Design review: a two-helix minibinder against a C. difficile transcriptional regulator

The target is a transcriptional regulator from Clostridioides difficile; the sequence used may be one domain of it.

Target: MNNRIRQLRELKKLTQVDFGEVLGMTKNEIYNLESGRTKIKEKDIKLIISTFKVSETWLREGKGEIFKKGYEDDKKIAEITTLFMKLTPSLQDYALQQIKDLEKLQTLFIKDIRKSLK

Starting design, the first incumbent: SSKEEVARQIGKLIALYIIIVEKEFKEFKIKLKKALDSGDKEKAMELADKFEKKISRLYDKFIKAVEEVKKKSQ

This is the structural model for those sequences.
Amino acid sequence: MNNRIRQLRELKKLTQVDFGEVLGMTKNEIYNLESGRTKIKEKDIKLIISTFKVSETWLREGKGEIFKKGYEDDKKIAEITTLFMKLTPSLQDYALQQIKDLEKLQTLFIKDIRKSLK
Amino acid sequence: SSKEEVARQIGKLIALYIIIVEKEFKEFKIKLKKALDSGDKEKAMELADKFEKKISRLYDKFIKAVEEVKKKSQ
């Protein structure tokens, strides 16, 4: 667990000071926690999970994905939303039309599959 | 601004639509391959029919949601 807490901090590109400020801990407390000198308390585990949206199973046992289910979807939503908002109104309309045209292509692909099956 | 919020909501709807359709298509491809590998043409046809209906409903909900966002911003 202690090495996964360090791994999480490094993934978030936080110093021990910055990580400690988020968790209400001093730099020394973070150092001792990451090195295994202090035992991780249940309250600290819960705070890490809630603050960083970390999978409890990964943090406690090292199994599965680091972040909670839906984290990658949330990233993709934010990215696409930001890109769309940067477009001019006329390019936004164009982007919407391209999605409508792609749906038509998907329908044609399904029709071809059904035709091949008779 | 109101226009900025509309763009944010539409961008979010686009993202959700893409994510859901991608997941449905991946699931469909896996199931279709299994049916074809077993020679079960009836199952393959059933899978294609269900997938087509599901995608059509997802598209209709997406378009309706986009139009409602535009309507409320007027």
């Amino acid at each position: 667990m202690n090495n996964r807490i360090r791994q999480l901090r490094e993934l978030k590109k936080l110093t021990q000071v910055d990580f400690g400020e988020v968790l209400g801990m001093t730099k020394n407390e973070i150092y001792n926690l990451e090195s295994g000198r202090t035992k991780i308390k249940e309250k600290d585990i819960k705070l890490i999970i809630s603050t960083f949206k970390v999978s409890e199973t990964w943090l406690r046992e090292g199994k599965g994905e680091i972040f909670k289910k839906g984290y990658e979807d949330d990233k993709k939503i934010a990215e696409i939303t930001t890109l769309f908002m940067k477009l001019t109104p006329s390019l936004q309309d164009y982007a919407l039309q391209q999605i409508k045209d792609l749906e038509k292509l998907q329908t044609l692909f399904i029709k071809d599959i059904r035709k091949s099956l008779k | 601004s109101s226009k900025e919020e509309v763009a944010r909501q539409i961008g979010k709807l686009i993202a959700l639509y893409i994510i859901i359709v991608e997941k449905e298509f991946k699931e469909f491809k896996i199931k279709l391959k299994k049916a074809l590998d077993s020679g079960d043409k009836e199952k393959a046809m059933e899978l294609a029919d269900k997938f087509e209906k599901k995608i059509s409903r997802l598209y209709d909900k997406f378009i309706k949601a986009v139009e409602e966002v535009k309507k409320k911003s007027q």

Every structure and every outcome below is computed by a model; nothing here has been measured in an experiment.

1. The first candidate carries four mutations on helix 2: A44->L, M45->V, Y59->F and F62->K. Together they are predicted to weaken binding by a large margin, so the incumbent stays. In the incumbent, A44 and M45 sit against the target's L117, with M45 also touching R114. Y59 lies against K100 and E103, and F62 covers L96 and I99. The model offers no reliable placement for the new side chains, so their contacts cannot be read. A lysine at 62 would put a charge where an aromatic ring meets two aliphatic residues, which is a plausible problem, but the four changes cannot be separated.

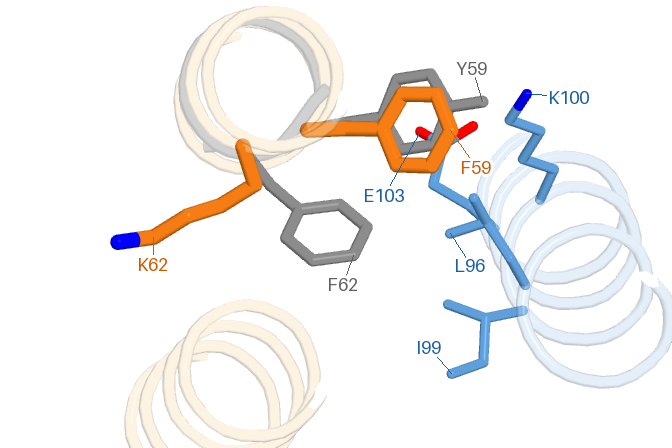
Y59->F and F62->K, with the old side chains in gray, the new ones in orange and the target's L96, I99, K100 and E103 in blue. Each close-up shows one of several predicted models, with close polar atoms joined by dashes; the text follows the consensus of the predictions, so the two can differ.

2. V66->M, near the end of helix 2, is inferior by the score, and the incumbent is kept. V66 makes only marginal contact with the target's L96. The longer methionine rests on L96 more fully, and the binder's M45 also picks up the target's K118. On contacts alone this looks like a gain, so they do not explain the loss. More contact at one position is evidently not enough to raise the predicted ranking.

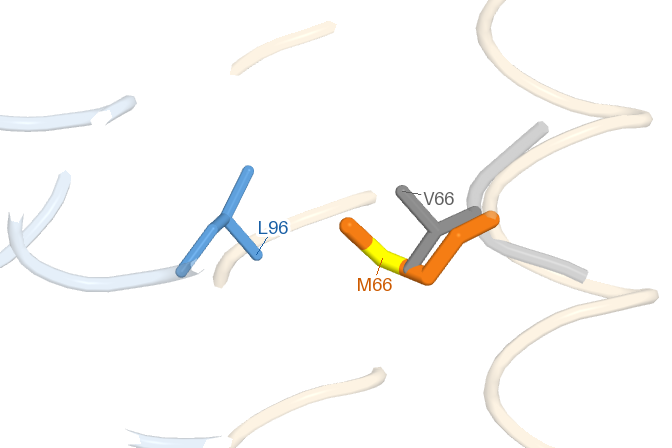
V66->M beside the target's L96.

3. This candidate combines I14->E and E22->A on helix 1 with A44->W and D49->E on helix 2. It is expected to reduce affinity severely, and the incumbent holds. Before the change, I14 fills a nonpolar spot against the target's F84 and I99, E22 pairs with K76, A44 touches L117, and D49 pairs with R114. None of the replacements is placed with confidence. A likely contributor is I14->E, since a negative charge suits neither F84 nor I99, though the set gives no way to confirm it.

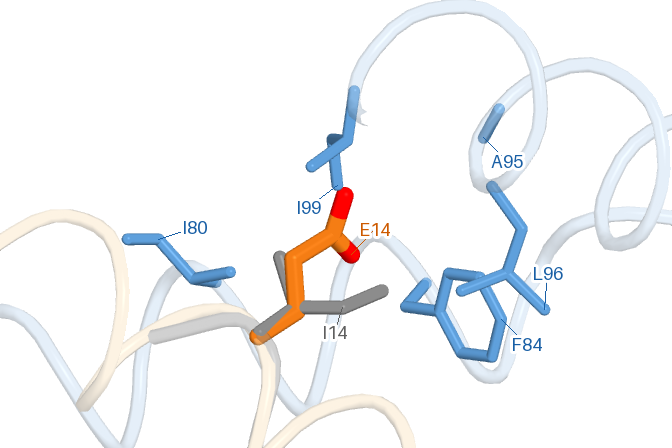
I14->E, with the variant laid onto the earlier design's pose, near the target's I80, F84, A95, L96 and I99.

4. I14->L, on helix 1, leaves the predicted affinity about where it was, and the incumbent is not replaced. Leucine touches the same two target residues as isoleucine did, F84 and I99. Elsewhere the binder's I18 reaches I80, K41 reaches L117 and K70 forms a salt bridge with D93, while I63 loses K100. The two side chains are equally nonpolar and similar in size, which probably explains why the swap is neutral.

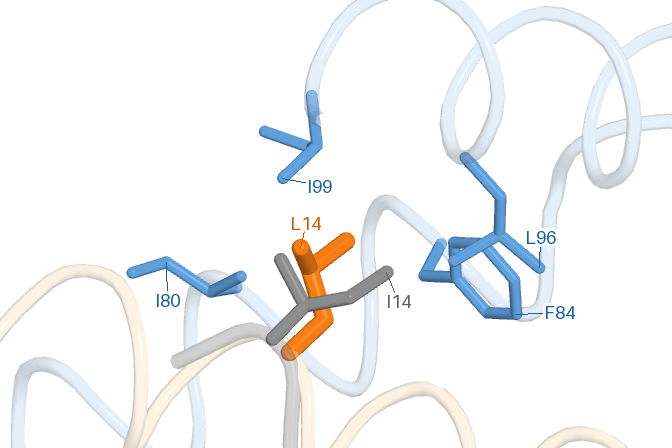
I14->L among the target's I80, F84, L96 and I99.

5. G11->Q, on helix 1, is predicted to weaken binding greatly, so the incumbent remains. G11 has no side chain and only grazes the target's I80, T81 and F84. The model gives no trustworthy position for the glutamine. The probable reason is size: a long polar side chain has to fit where there was almost nothing before.

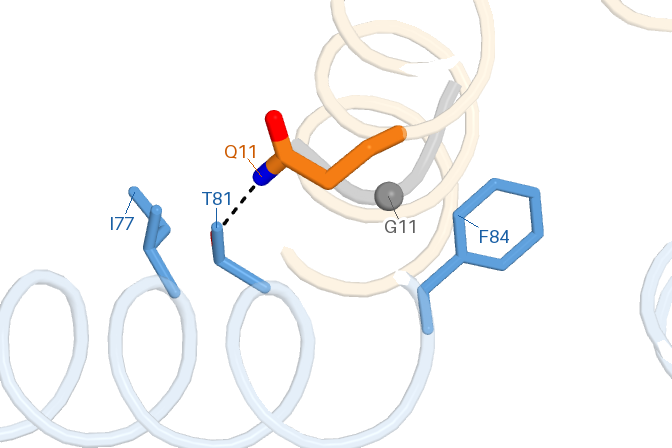
G11->Q near the target's I77, T81 and F84.

6. I19->V, also on helix 1, makes no real difference by the score, and the incumbent stands. I19 lies against the target's D73, K76 and I77; valine keeps the first two and loses I77. The surroundings shift as well: the binder's I18 gains I99 and M45 gains K118, while L16 lets go of I77 and the backbone hydrogen bond from K12 to T81 disappears. Valine is only slightly smaller and just as nonpolar, which fits a near tie.

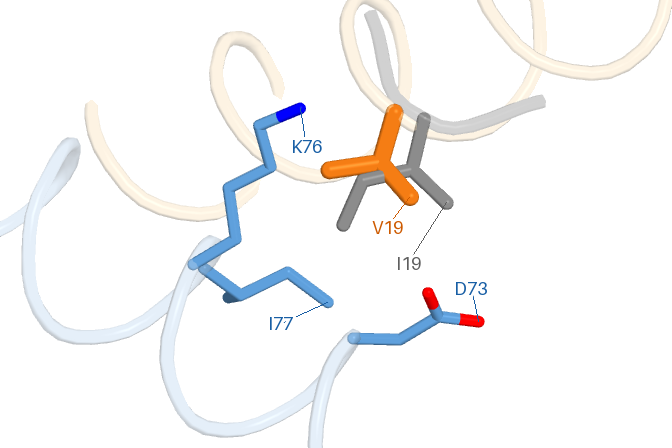
I19->V beside the target's D73, K76 and I77.

7. F62->M, on helix 2, is expected to reduce affinity, and the incumbent is retained. The phenylalanine lies across the target's L96 and I99. Methionine loses L96 and keeps only a light touch on I99. A new salt bridge between the binder's K70 and the target's D93 does not make up for this in the ranking. The aromatic ring probably covers this nonpolar patch better than a flexible, narrower chain does.

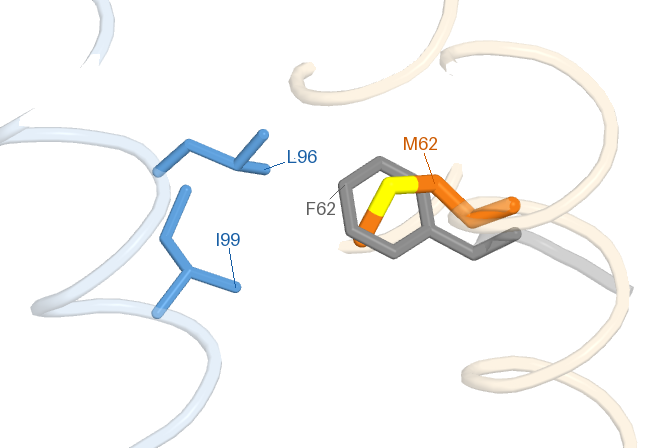
F62->M at the target's L96 and I99.

8. F51->I, on helix 2, is predicted to strengthen binding, and it becomes the new incumbent. Both side chains rest on the target's I110, so the direct contact survives the loss of the ring. What changes is nearby: the binder's F25 now touches Q106 and I110, and I18 touches I99. One possible reading is that the smaller isoleucine still satisfies I110 while leaving more of the surface to F25.

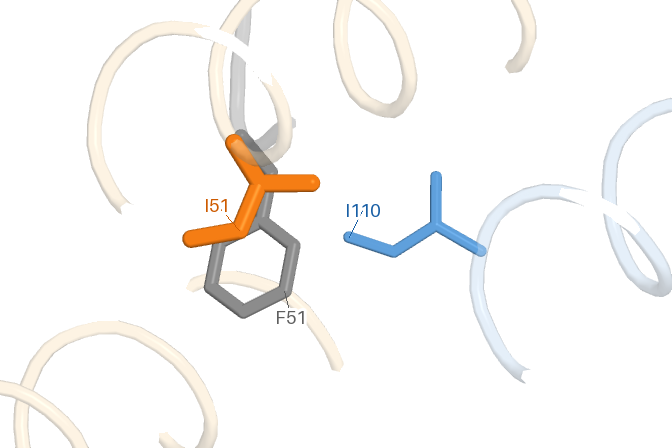
F51->I against the target's I110.

9. K12->Y, on helix 1, scores level with the incumbent, which therefore stays in place. Position 12 hydrogen-bonds to the target's T81 through its backbone, and that bond is kept with tyrosine. The new ring also lies on I77, but the binder's L16 loses its own contact with I77. One nonpolar contact seems to have been traded for another, which would account for the lack of change.

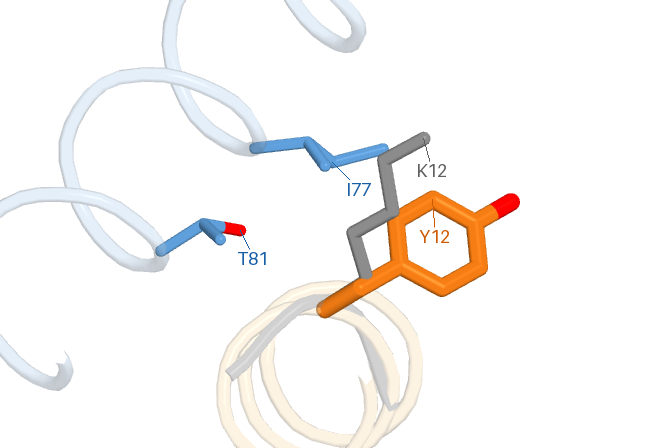
K12->Y near the target's I77 and T81.

10. Four helix 1 mutations come together here: I14->V, A15->G, L16->V and K29->F. The candidate is superior by the score and takes over as the incumbent. V14 keeps the target's F84 and I99 but gives up L96. G15 only skims I77 and I80, where A15 had rested on both, and V16 holds I77 as L16 did. K29 hardly met F109, whereas F29 lies directly on it. Around them, the binder's K70 gains a salt bridge with D93 and I18 exchanges I99 for I80, while I19 loses I77 and F25 loses F109. An aromatic ring suits F109 better than a charged lysine, so K29->F is a reasonable candidate for the benefit, but no variant tests it alone.

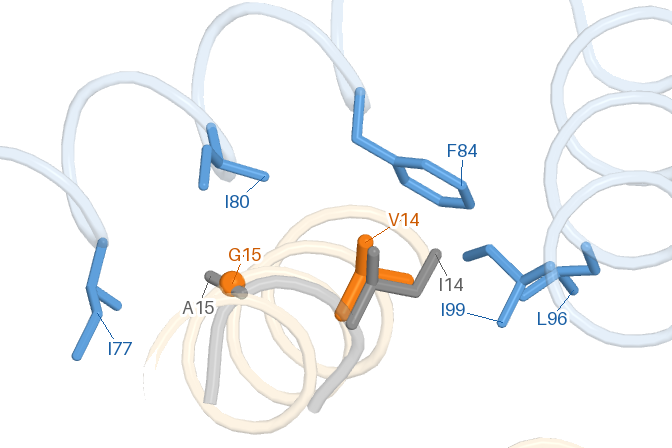
I14->V and A15->G near the target's I77, I80, F84, L96 and I99.

11. G11->A, on helix 1, is predicted to weaken binding by a wide margin, and the incumbent is unchanged. This is surprising from the contacts, because A11 touches the target's T81, F84 and M85 and its backbone hydrogen-bonds to T81. There are losses too: K12 no longer makes its backbone bond to T81, E4 leaves M85, and the K70 salt bridge with D93 is gone. These do not clearly account for so large a drop. Even one added methyl group may be too much at this position.

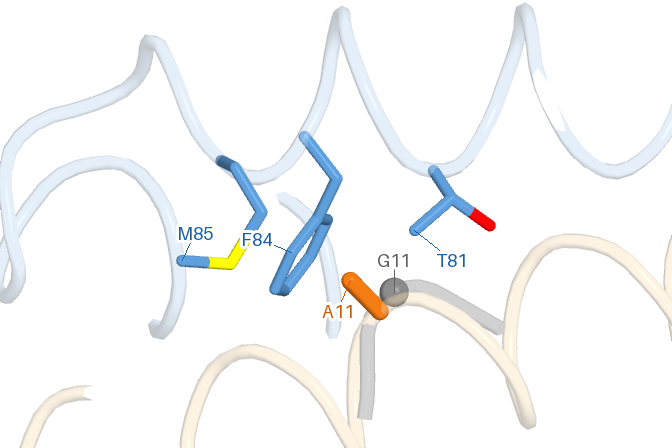
G11->A beside the target's T81, F84 and M85.

12. R8->E, V16->Y and F28->R on helix 1 are joined by K41->W on helix 2. The set is far inferior by the score, so the incumbent carries on. R8 had rested on the target's M85, V16 on I77 and F28 on I113, with K41 only just reaching L117. No dependable pose is available for the new side chains. Replacing a phenylalanine with a charged arginine beside I113 is a probable liability, but the blame cannot be assigned within the group.

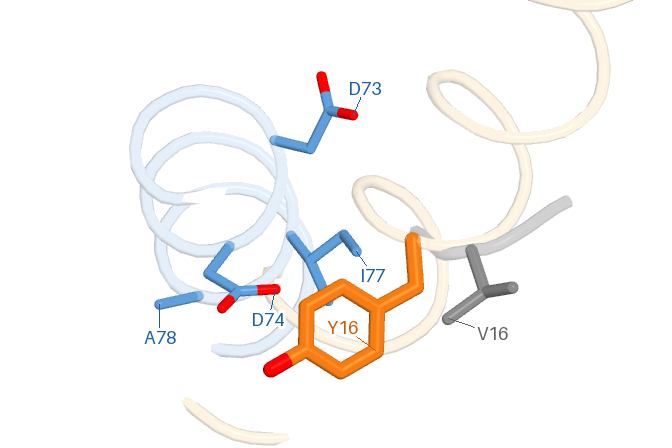
V16->Y, with the variant laid onto the earlier design's pose, near the target's D73, D74, I77 and A78.

13. E52->D, on helix 2, brings no meaningful change in predicted affinity, and the incumbent is kept. E52 contacts the target's T107, I110 and K111 and forms a salt bridge with R114. Aspartate keeps the salt bridge and I110 but drops T107 and K111, while the binder's M45 gains K118. The retained negative charge opposite R114 is the likeliest reason that the shorter side chain is tolerated.

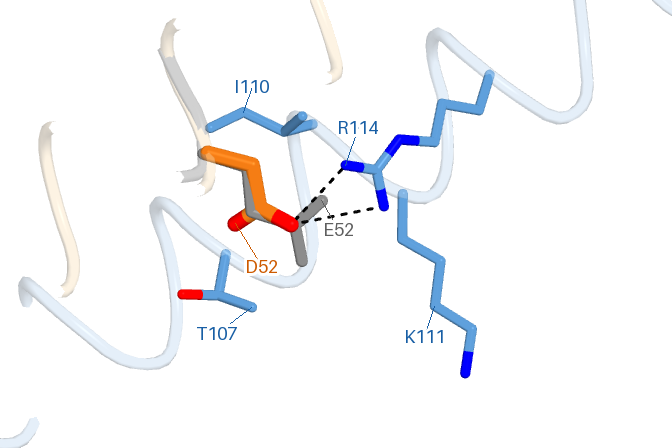
E52->D with the target's T107, I110, K111 and R114.

14. This candidate joins G15->V and K23->R on helix 1 to A48->D and K70->M on helix 2. It is expected to reduce affinity sharply, and the incumbent survives. G15 barely meets the target's I77 and I80, K23 pairs with D73, A48 lies against R114, and K70 pairs with D93. The new contacts cannot be read with any confidence. Methionine has no charge with which to keep the D93 salt bridge, a likely cost, but the other three changes could matter as much or more.

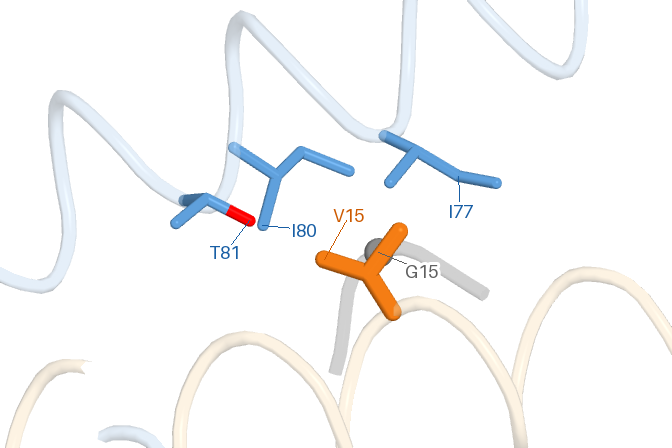
G15->V near the target's I77, I80 and T81.

15. A7->S, on helix 1, is neutral by the score, leaving the incumbent where it is. A7 makes only slight contact with the target's F84, M85 and Q92. Serine forms a hydrogen bond with Q92. That bond may add little because both polar groups could otherwise bond with water.

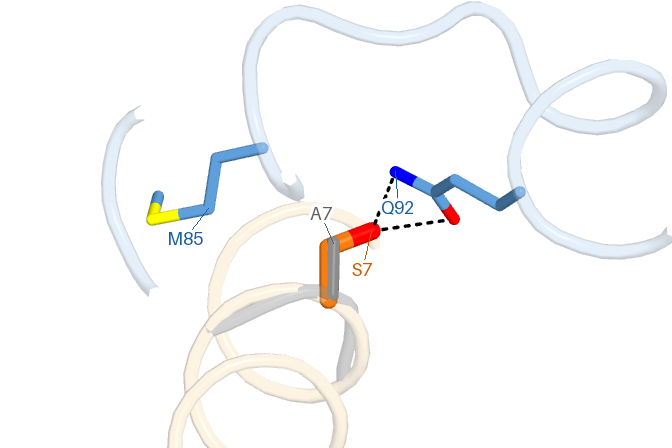
A7->S by the target's M85 and Q92.

16. I19->V returns, now on the newer incumbent, and again the predicted affinity is about the same; the incumbent stays. Here I19 touches the target's D73 and K76. Valine keeps both and adds I77, and the binder's E22 gains a salt bridge with K76. These small gains do not register in the ranking. As before, the two side chains are probably too alike to separate.

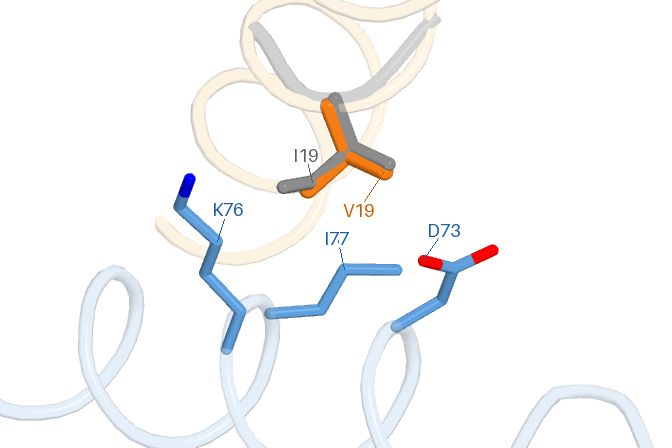
I19->V in the newer incumbent, beside the target's D73, K76 and I77.

17. G11->K, V14->I and Y17->W on helix 1 are combined with A44->N on helix 2. The candidate is predicted to weaken binding, and the incumbent is not displaced. W17 gains much: Y17 touched only the target's I99, while tryptophan reaches I80, I99, L102 and E103 and hydrogen-bonds to Q106. N44 keeps L117. However, K11 finds no lasting partner, I14 moves from F84 and I99 to Q98, and the whole pose shifts. E4 and R8 both lose M85, and I10 trades F84 for L87 and Y94, while V6 gains L91. A long charged lysine replacing G11 may help drive the shift, but the combination leaves that open.

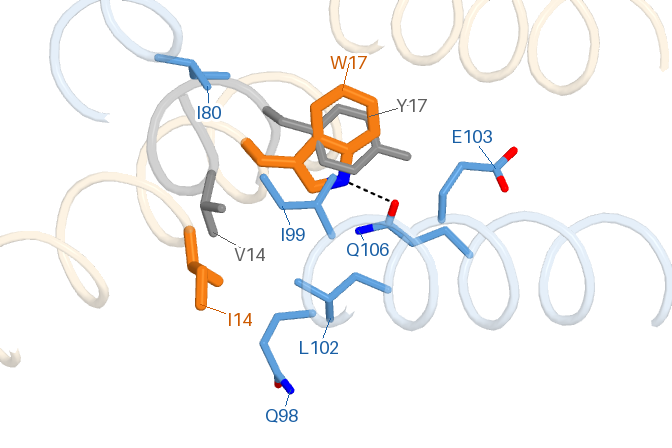
Y17->W and V14->I, with the old binder laid onto the new pose, near the target's I80, Q98, I99, L102, E103 and Q106.

The best design overall is the incumbent set by candidate 10. It differs from the start by F51->I, I14->V, A15->G, L16->V and K29->F, and its predicted improvement over the start is large.

Final design: SSKEEVARQIGKLVGVYIIIVEKEFKEFFIKLKKALDSGDKEKAMELADKIEKKISRLYDKFIKAVEEVKKKSQ

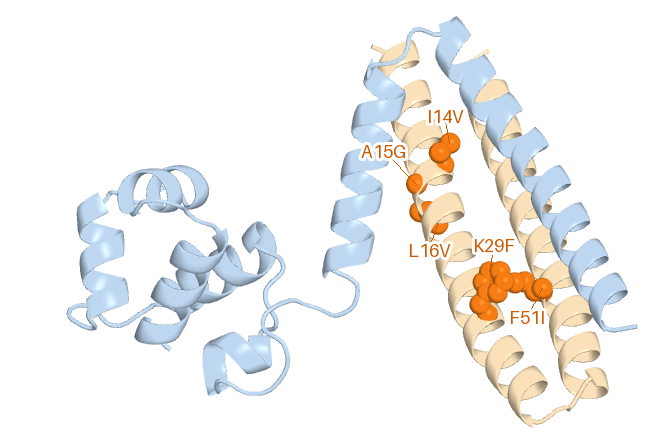
The whole final complex, with the target in pale blue, the binder in pale orange and the side chains that differ from the start as orange spheres.

What this target wants from a binder, as far as the predictions show, is a nonpolar core framed by charge pairs. On helix 1, position 14 favors a medium aliphatic side chain against F84 and I99: leucine matches isoleucine, and valine is part of the best design. Position 19 accepts isoleucine or valine equally. Position 16 holds I77 with valine, and position 29 appears to suit phenylalanine against F109, though both arrived in a group. On helix 2, position 51 favors isoleucine over phenylalanine at I110, while position 62 favors phenylalanine over methionine at I99.

Around that core, the final model pairs K23 with D73, K70 with D93, and D49 and E52 with R114. Only position 52 is tested alone, and there either acidic residue serves. Positions 7 and 12 are tolerant of the single changes tried.

The clearest thing to avoid is any side chain at position 11: alanine and glutamine each cost heavily alone, and the group containing lysine also loses. Methionine at 66 is disfavored despite its added contact. Charges at 14, 28 and 62 appear only in losing groups, so caution there is sensible but unproven. Finally, extra contacts are a poor guide by themselves, as V66->M, G11->A and the group with Y17->W all show.